The target is a ribosomal protein eL8/eL30/eS12/Gadd45 domain-containing protein from Eubacteriales.

Target sequence: MRNWRRRWSSLQNRKVWGYLGLAARAGKAVSGSFCVERSVRRRRAKLVIVSQDASENTKKAFRDLCTYYKVPLYIFGSSDELGKTLGKEFRILAAIEDEGLARAAAGQLEQEPSIGGSKYGE

Starting nanobody, numbered sequentially along its chain: EVQLVESGGGLVQPGGSLTLSCAASGFTYPFATMAWYRQAPGKKRELVAAIFFYGKTKYMDSVKGRFTISRDNAKNSVYLQMNSLRAEDTAVYYCARVDRGISNTVSWGQGTLVTVSS

Modelled complex:
């Protein structure tokens, strides 16, 4: 039997992917290590998503890069989900280059600290 | 090592005000949610207020309109302005830092006591 956290995580996944997909259709998303790194260095990226199944070396490299350039970075989802959202097969990295969509996605990715449980809207 | 140091607690009369501060250090990644929790004697620790990196805030219902959370990212600090204090606000207040963007770890301060009594 699935717990409430898995159920709410599934709903949050849909909203995050919705914003990323909208960014992609608007020409405001890039993916892949080279394009995401370039976007960050050129100060176009407003938010970076790294898949949970990315290597620890990749996570650290992009954490360091995003820290230097002051870009929020989130570990979220799988490389399969990221790829599907972008109309591609497999992606471990994506960036949103639109401020409004980045803020909307961040609002779904950020969650208050929980202690003894938490509630996420349906 | 992430360290959170709370200050500003004390004894105050009902209707009074206090400002809690929390200074955070020992991290390299700055994009975190900051929050205040409280725990009254014999009760569970509960979320009081949270402030997201982009500035969005959330409050428990009983403190809405009376408490204001804010942050100063340059000073790595978060604040809780508490106005119109009531006896039921008496608790140990804890600062928390949630690094949900990278590791989903939660760091806690040691707490500061707020006592609201006549």
């Amino acid at each position: 039997m699935r717990n409430w956290r898995r159920r709410w995580s599934s709903l949050q996944n849909r909203k995050v992917w919705g914003y990323l997909g909208l960014a992609a259709r608007a020409g405001k998303a890039v993916s892949g290590s080279f394009c995401v790194e370039r976007s960050v260095r050129r100060r176009r990226a407003k938010l970076v998503i790294v898949s949970q199944d990315a290597s620890e070396n990749t996570k650290k490299a992009f954490r360091d890069l995003c820290t230097y350039y002051k870009v929020p970075l989130y570990i979220f989802g799988s490389s399969d989900e990221l790829g599907k959202t972008l109309g591609k097969e497999f992606r471990i990295l994506a960036a949103i280059e639109d401020e409004g969509l980045a803020r909307a996605a961040a609002g779904q990715l950020e969650q208050e600290p929980s202690i003894g449980g938490s509630k996420y809207g349906e | 090592e992430v360290q959170l140091v709370e200050s500003g607690g004390g004894l105050v009369q009902p209707g009074g005000s206090l400002t809690l501060s929390c200074a955070a250090s020992g991290f390299t990644y700055p994009f975190a949610t900051m929050a205040w929790y409280r725990q009254a004697p014999g009760k569970k620790r509960e979320l009081v207020a949270a402030i997201f990196f982009y500035g969005k805030t959330k409050y428990m219902d009983s403190v809405k309109g009376r408490f204001t959370i804010s942050r100063d990212n340059a000073k790595n600090s978060v604040y809780l302005q508490m106005n119109s204090l009531r006896a039921e606000d008496t608790a140990v207040y804890y600062c928390a830092r949630v690094d949900r963007g990278i590791s989903n770890t939660v760091s806690w301060g040691q707490g500061t006591l707020v006592t609201v009594s006549s």

All structures and outcomes described here were computed rather than measured, and may not reflect real binding.

## Variant 1: R100Y + I102W

R100Y + I102W strengthened predicted binding. In the binder's CDR3, R100 had rested against target Q111. Y100 instead lay against target Y74 and E110 and formed a backbone-to-backbone hydrogen bond with I75, suggesting a better fit along that strand. Binder W102 kept isoleucine's contact with target R63 and added K60. Either change could have driven the gain, and the pair became the baseline.

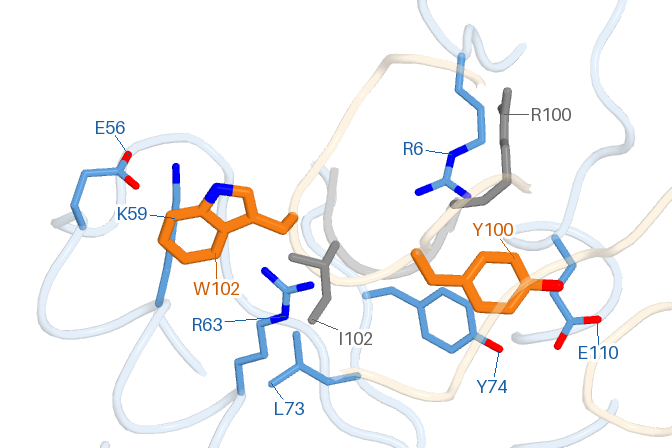
R100Y + I102W near target R63, Y74 and E110, with old side chains in gray, new ones in orange and target residues in blue. These views use one predicted model apiece and draw its polar contacts as dashes; some don't hold up in repeat predictions, and the text doesn't count them.

## Variant 2: F52V + Y59F

With F52V + Y59F on the binder, predicted affinity fell below the baseline. In CDR2, F52 had touched target E110 and Q111, while the smaller valine reached only E110. Binder position 59 made no consistent contact before or after. The binder also shifted, losing the backbone bond between its Y100 and target I75, which may have contributed.

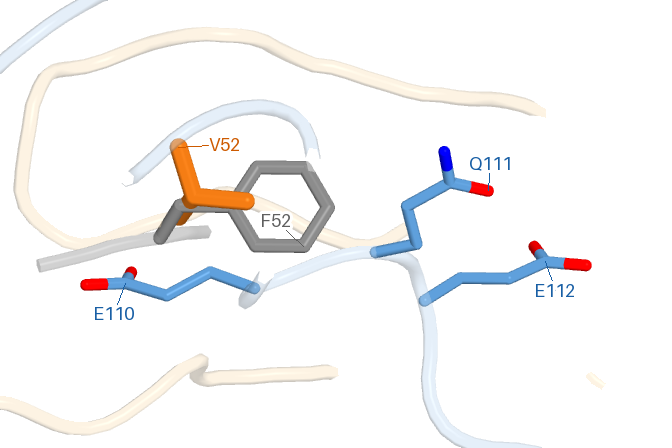
F52V beside target E110, Q111 and E112.

## Variant 3: F52N + G101A

Once F52N + G101A was introduced, the binder was predicted to bind more tightly. Like valine, N52 gave up target Q111, but its amide added a hydrogen bond to E110, so polarity may matter more than bulk here. In CDR3, G101 had only grazed the target, whereas A101 sat against L73 and hydrogen-bonded to R63 through its own backbone. Both changes were carried forward.

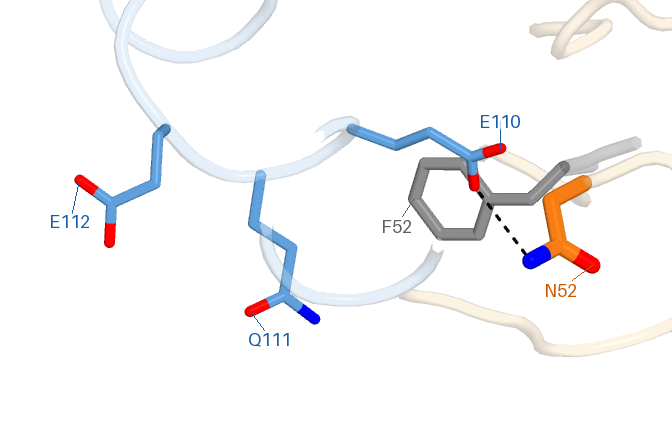
F52N beside target E110, Q111 and E112.

## Variant 4: T33A + S103Y

Following T33A + S103Y, the target was expected to be bound far worse than by the baseline. CDR1 position 33 only brushed target E110 with either side chain. In CDR3, S103 had skimmed target R63 and I75, and tyrosine found a hydrogen bond to E56. The binder moved, but the contacts offered no clear reason for the drop.

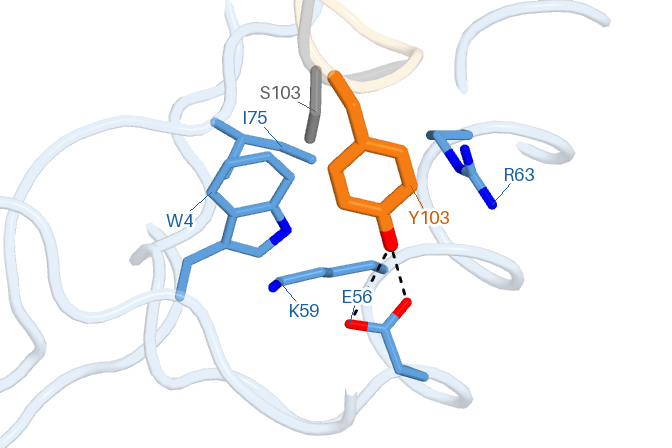
S103Y near target E56, R63 and I75.

## Variant 5: F31L + K56F

F31L + K56F greatly weakened predicted binding. In CDR1, leucine met the same target loop residues as F31: K70, V71 and P72. In CDR2, F56 settled against target G107, which lysine had hardly reached. Binder A101 lost target L73 as the complex rearranged. That loss, or the removal of a flat ring from the loop, may have outweighed the new contacts.

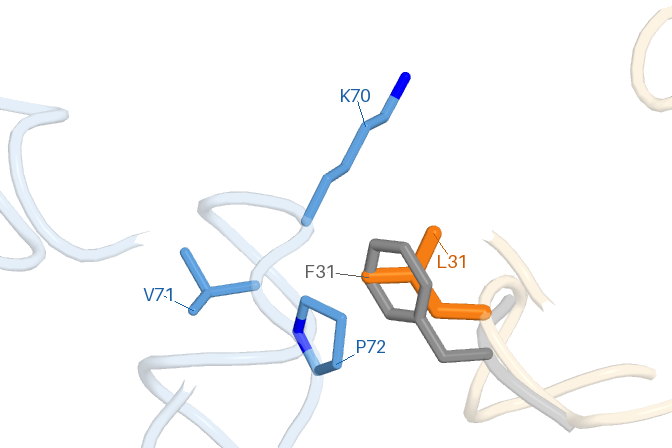
F31L beside target K70, V71 and P72.

## Variant 6: F31L + Y54W

With F31L + Y54W, computed affinity decreased relative to the baseline. Binder L31 again kept phenylalanine's partners. In CDR2, Y54 had leaned on target P72 and R103, and the larger tryptophan extended this to A102 and A106. The broader contact did not make the pair an improvement, though neither change's effect could be separated out.

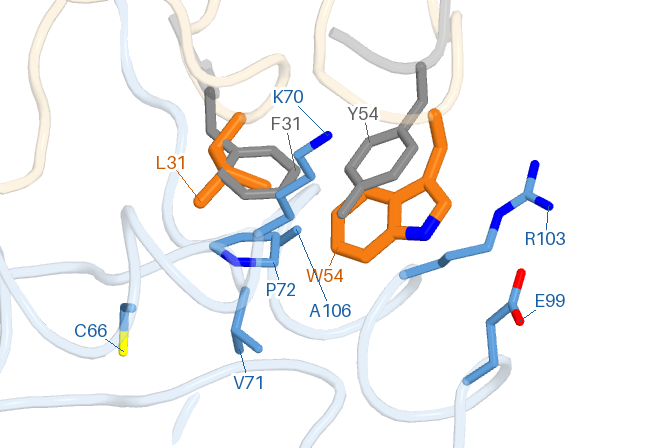
F31L + Y54W near target K70, V71, P72, R103 and A106.

## Variant 7: F31W + A101E

Once F31W + A101E was in place, the binder was predicted to bind far more loosely. Binder F31 had covered target K70 to P72, and A101 had sat against L73. The variant could not be placed reliably, so its contacts were unknown. A larger ring may have crowded the loop, or a charged glutamate may have suited the nonpolar L73 poorly.

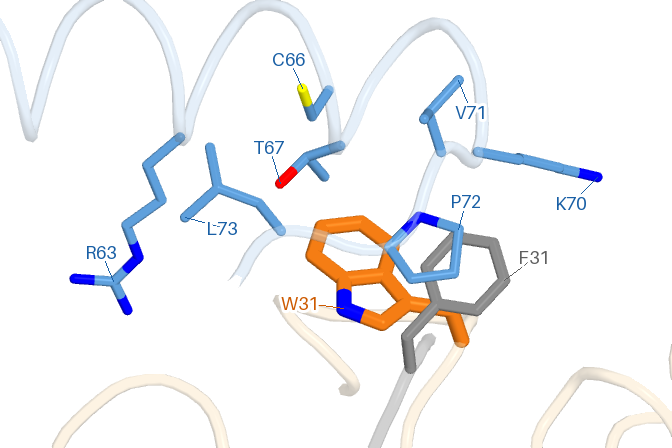
F31W with target T67, K70, V71 and P72.

## Variant 8: Y54F + W102I

Following Y54F + W102I, the target was predicted to be bound better than by the baseline. Binder F54 held target P72 and R103 without tyrosine's hydroxyl, and position 102, back to its original isoleucine, still touched target R63.

The binder resettled around that arginine: D99 formed a salt bridge with it and Y29 regained contact, while A101 lost its hydrogen bond. The new charge pairing plausibly helped. This variant became the baseline.

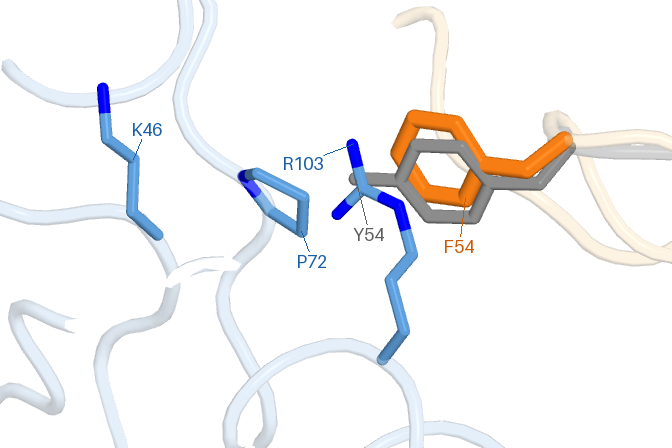
Y54F near target K46, P72 and R103.

## Variant 9: K58Y + Y100Q

K58Y + Y100Q sharply weakened modelled binding. In CDR2, K58 had lacked a stable partner, while Y58 reached target W4, W8 and the backbone of G107. Binder Q100 kept all of tyrosine's partners, but N52 lost its hydrogen bond to target E110. That bond may have mattered, or glutamine may have covered target Y74 less well than a ring did.

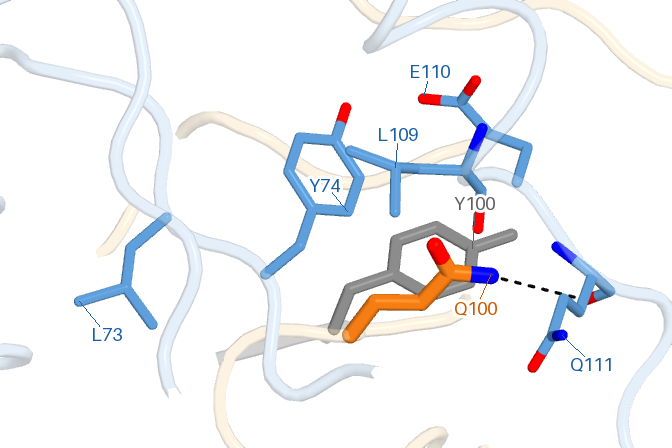
Y100Q near target Y74, E110 and Q111.

## Variant 10: F31L + Y100L

With F31L + Y100L on the binder, predicted affinity fell far below the baseline. The changes removed one aromatic ring from the target's K70 to P72 loop and another from beside Y74 and E110. No dependable arrangement of the complex emerged, hinting that hydrophobicity alone was not enough in at least one of these places.

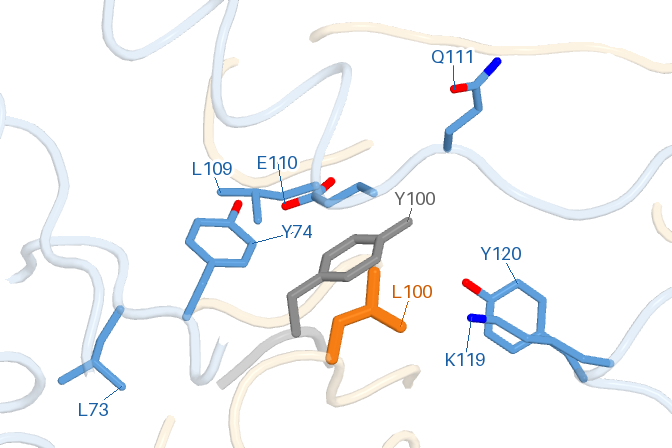
Y100L with target Y74, E110 and Q111.

## Variant 11: Y29E + V106P

Once it carried Y29E + V106P, the binder was expected to hold the target much more loosely. In CDR1, Y29 had lain against target R63 and hydrogen-bonded to the backbone of L73. Glutamate did neither and merely grazed T67. Binder D99 and I102 also let go of R63. In CDR3, P106 kept valine's contact with target P113, though proline may have altered the loop's shape.

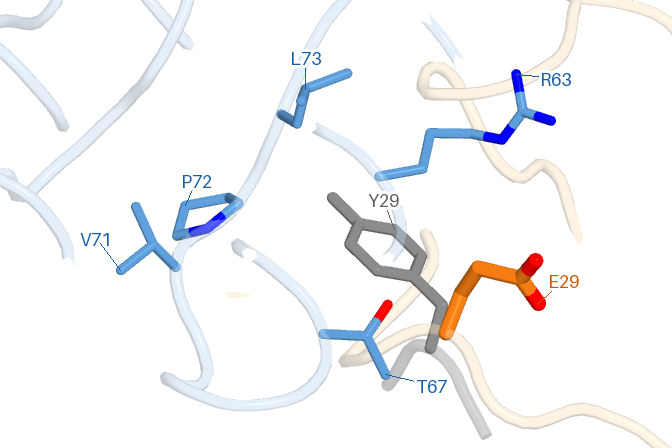
Y29E near target R63, T67 and L73.

## Variant 12: Y100R + A101G

Following Y100R + A101G, predicted binding was far worse than for the baseline. Both changes restored starting residues. Binder R100 only skimmed target Y74, L109 and Q111, and G101 lost alanine's contact with L73. The backbone bond to target I75 survived by passing from position 100 to 101, which suggests that side-chain packing was the important loss.

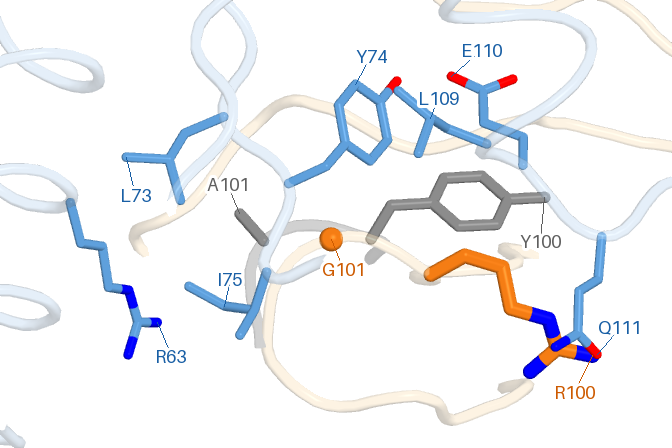
Y100R + A101G near target L73, Y74, I75 and Q111.

## Variant 13: F31W + T33R

F31W + T33R weakened predicted binding. Binder W31 kept target V71 and P72 but traded K70 for C66 and T67. Where T33 had brushed target E110, R33 formed a salt bridge with E112. Meanwhile binder D99 and I102 lost target R63, so the gains in CDR1 may have come at CDR3's expense.

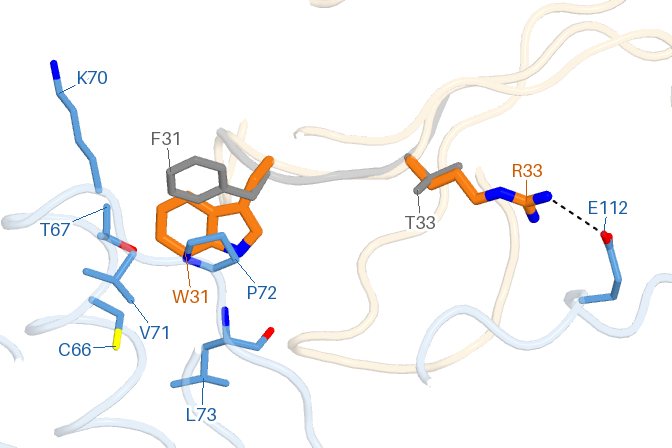
F31W + T33R near target C66, T67, V71, P72 and E112.

## Variant 14: Y29F + V98K

With Y29F + V98K, computed affinity dropped steeply from the baseline. Lacking the hydroxyl, binder F29 made no hydrogen bond to target L73 and moved from R63 to T67. In CDR3, V98 had touched target P113, whereas lysine reached I115. Either the missing bond or a charge among nonpolar residues could explain the result.

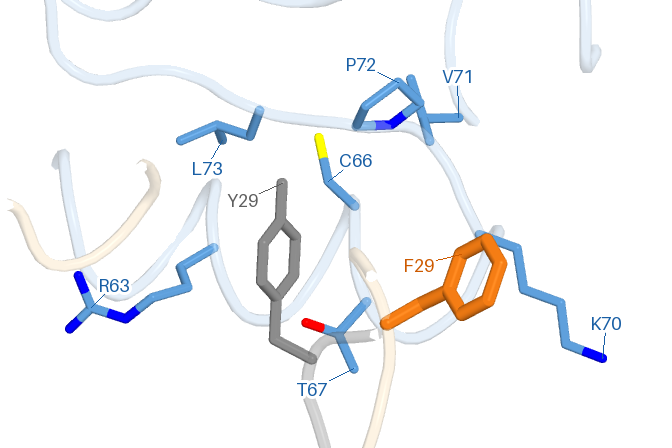
Y29F near target R63, T67 and L73.

## Variant 15: Y29M + A101W

Once Y29M + A101W was introduced, the binder was predicted to bind far less tightly. M29 lost tyrosine's hold on target R63 and L73 and found no lasting replacement. W101 spread beyond alanine's partner, L73, to target R63 and I75. Its bulk may have displaced its neighbours, since binder F31 lost target P72 and I102 lost R63.

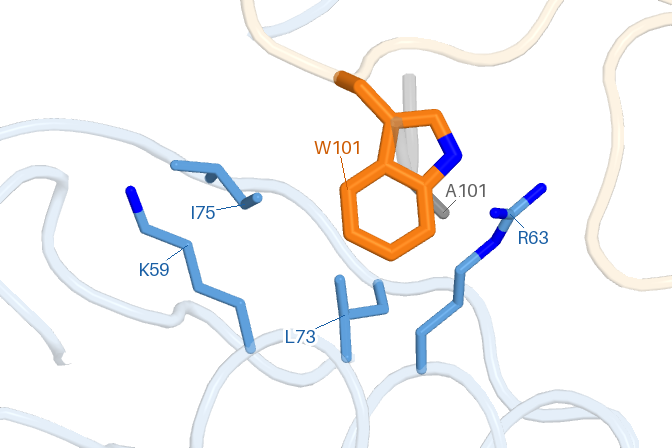
A101W near target R63, L73 and I75.

## Variant 16: T28L + A101F

Following T28L + A101F, the target was expected to be bound much worse than by the baseline. In CDR1, T28 had made only glancing contact with target T67, while A101 had rested on L73. The variant's placement was too uncertain to read contacts from, but crowding at position 101 would be consistent with the glutamate and tryptophan variants.

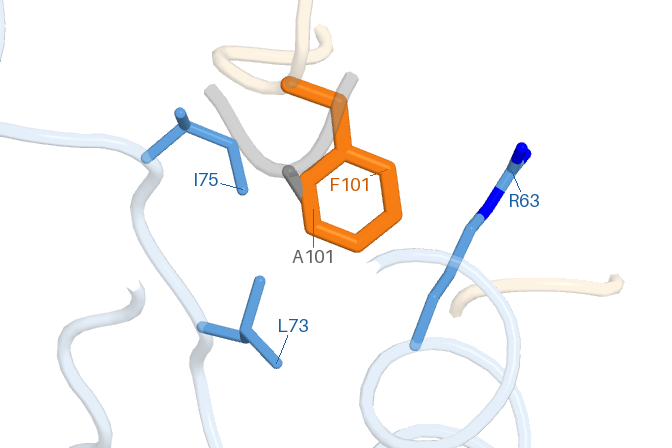
A101F with target R63, L73 and I75.

## The final design

The best design was variant 8, which carried F52N + Y54F + R100Y + G101A relative to the start. It was predicted to bind far better than the starting nanobody, with a confidently modelled interface.

Final sequence: EVQLVESGGGLVQPGGSLTLSCAASGFTYPFATMAWYRQAPGKKRELVAAINFFGKTKYMDSVKGRFTISRDNAKNSVYLQMNSLRAEDTAVYYCARVDYAISNTVSWGQGTLVTVSS

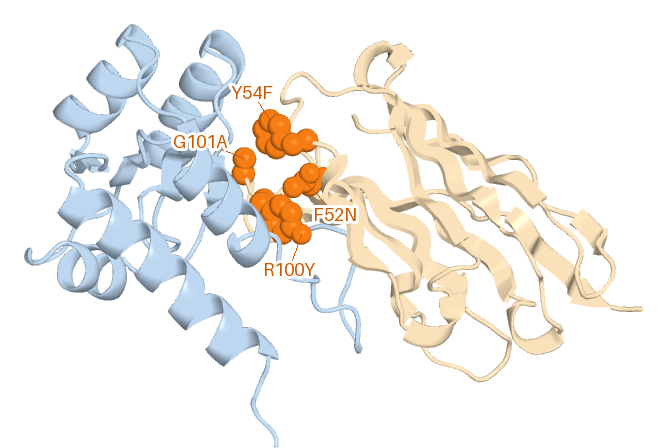
The final complex, with the target in pale blue, the binder in pale orange and side chains that differ from the start as orange spheres.

## What this target wants

Changes always came in pairs, so preferences at single positions are inferences. Along the target's L73 to I75 strand, the predictions favored tyrosine at binder position 100 to cover Y74, a small alanine at 101 against L73, and tyrosine at 29 to bond to the backbone. Nearby, target R63 was met by the binder's acidic D99 and nonpolar I102.

Around target P72, they favored phenylalanines at binder positions 31 and 54, and beside target E110, a small hydrogen-bonding residue such as N52. Binder V98 and V106 covered target P113, while framework residues Y37, R45 and W108 met I115 and L47 met E112.

The predictions argued against replacing binder Y29, F31 or Y100, putting a large side chain at 101, or adding contacts elsewhere at the cost of those around target R63 and the neighbouring strand.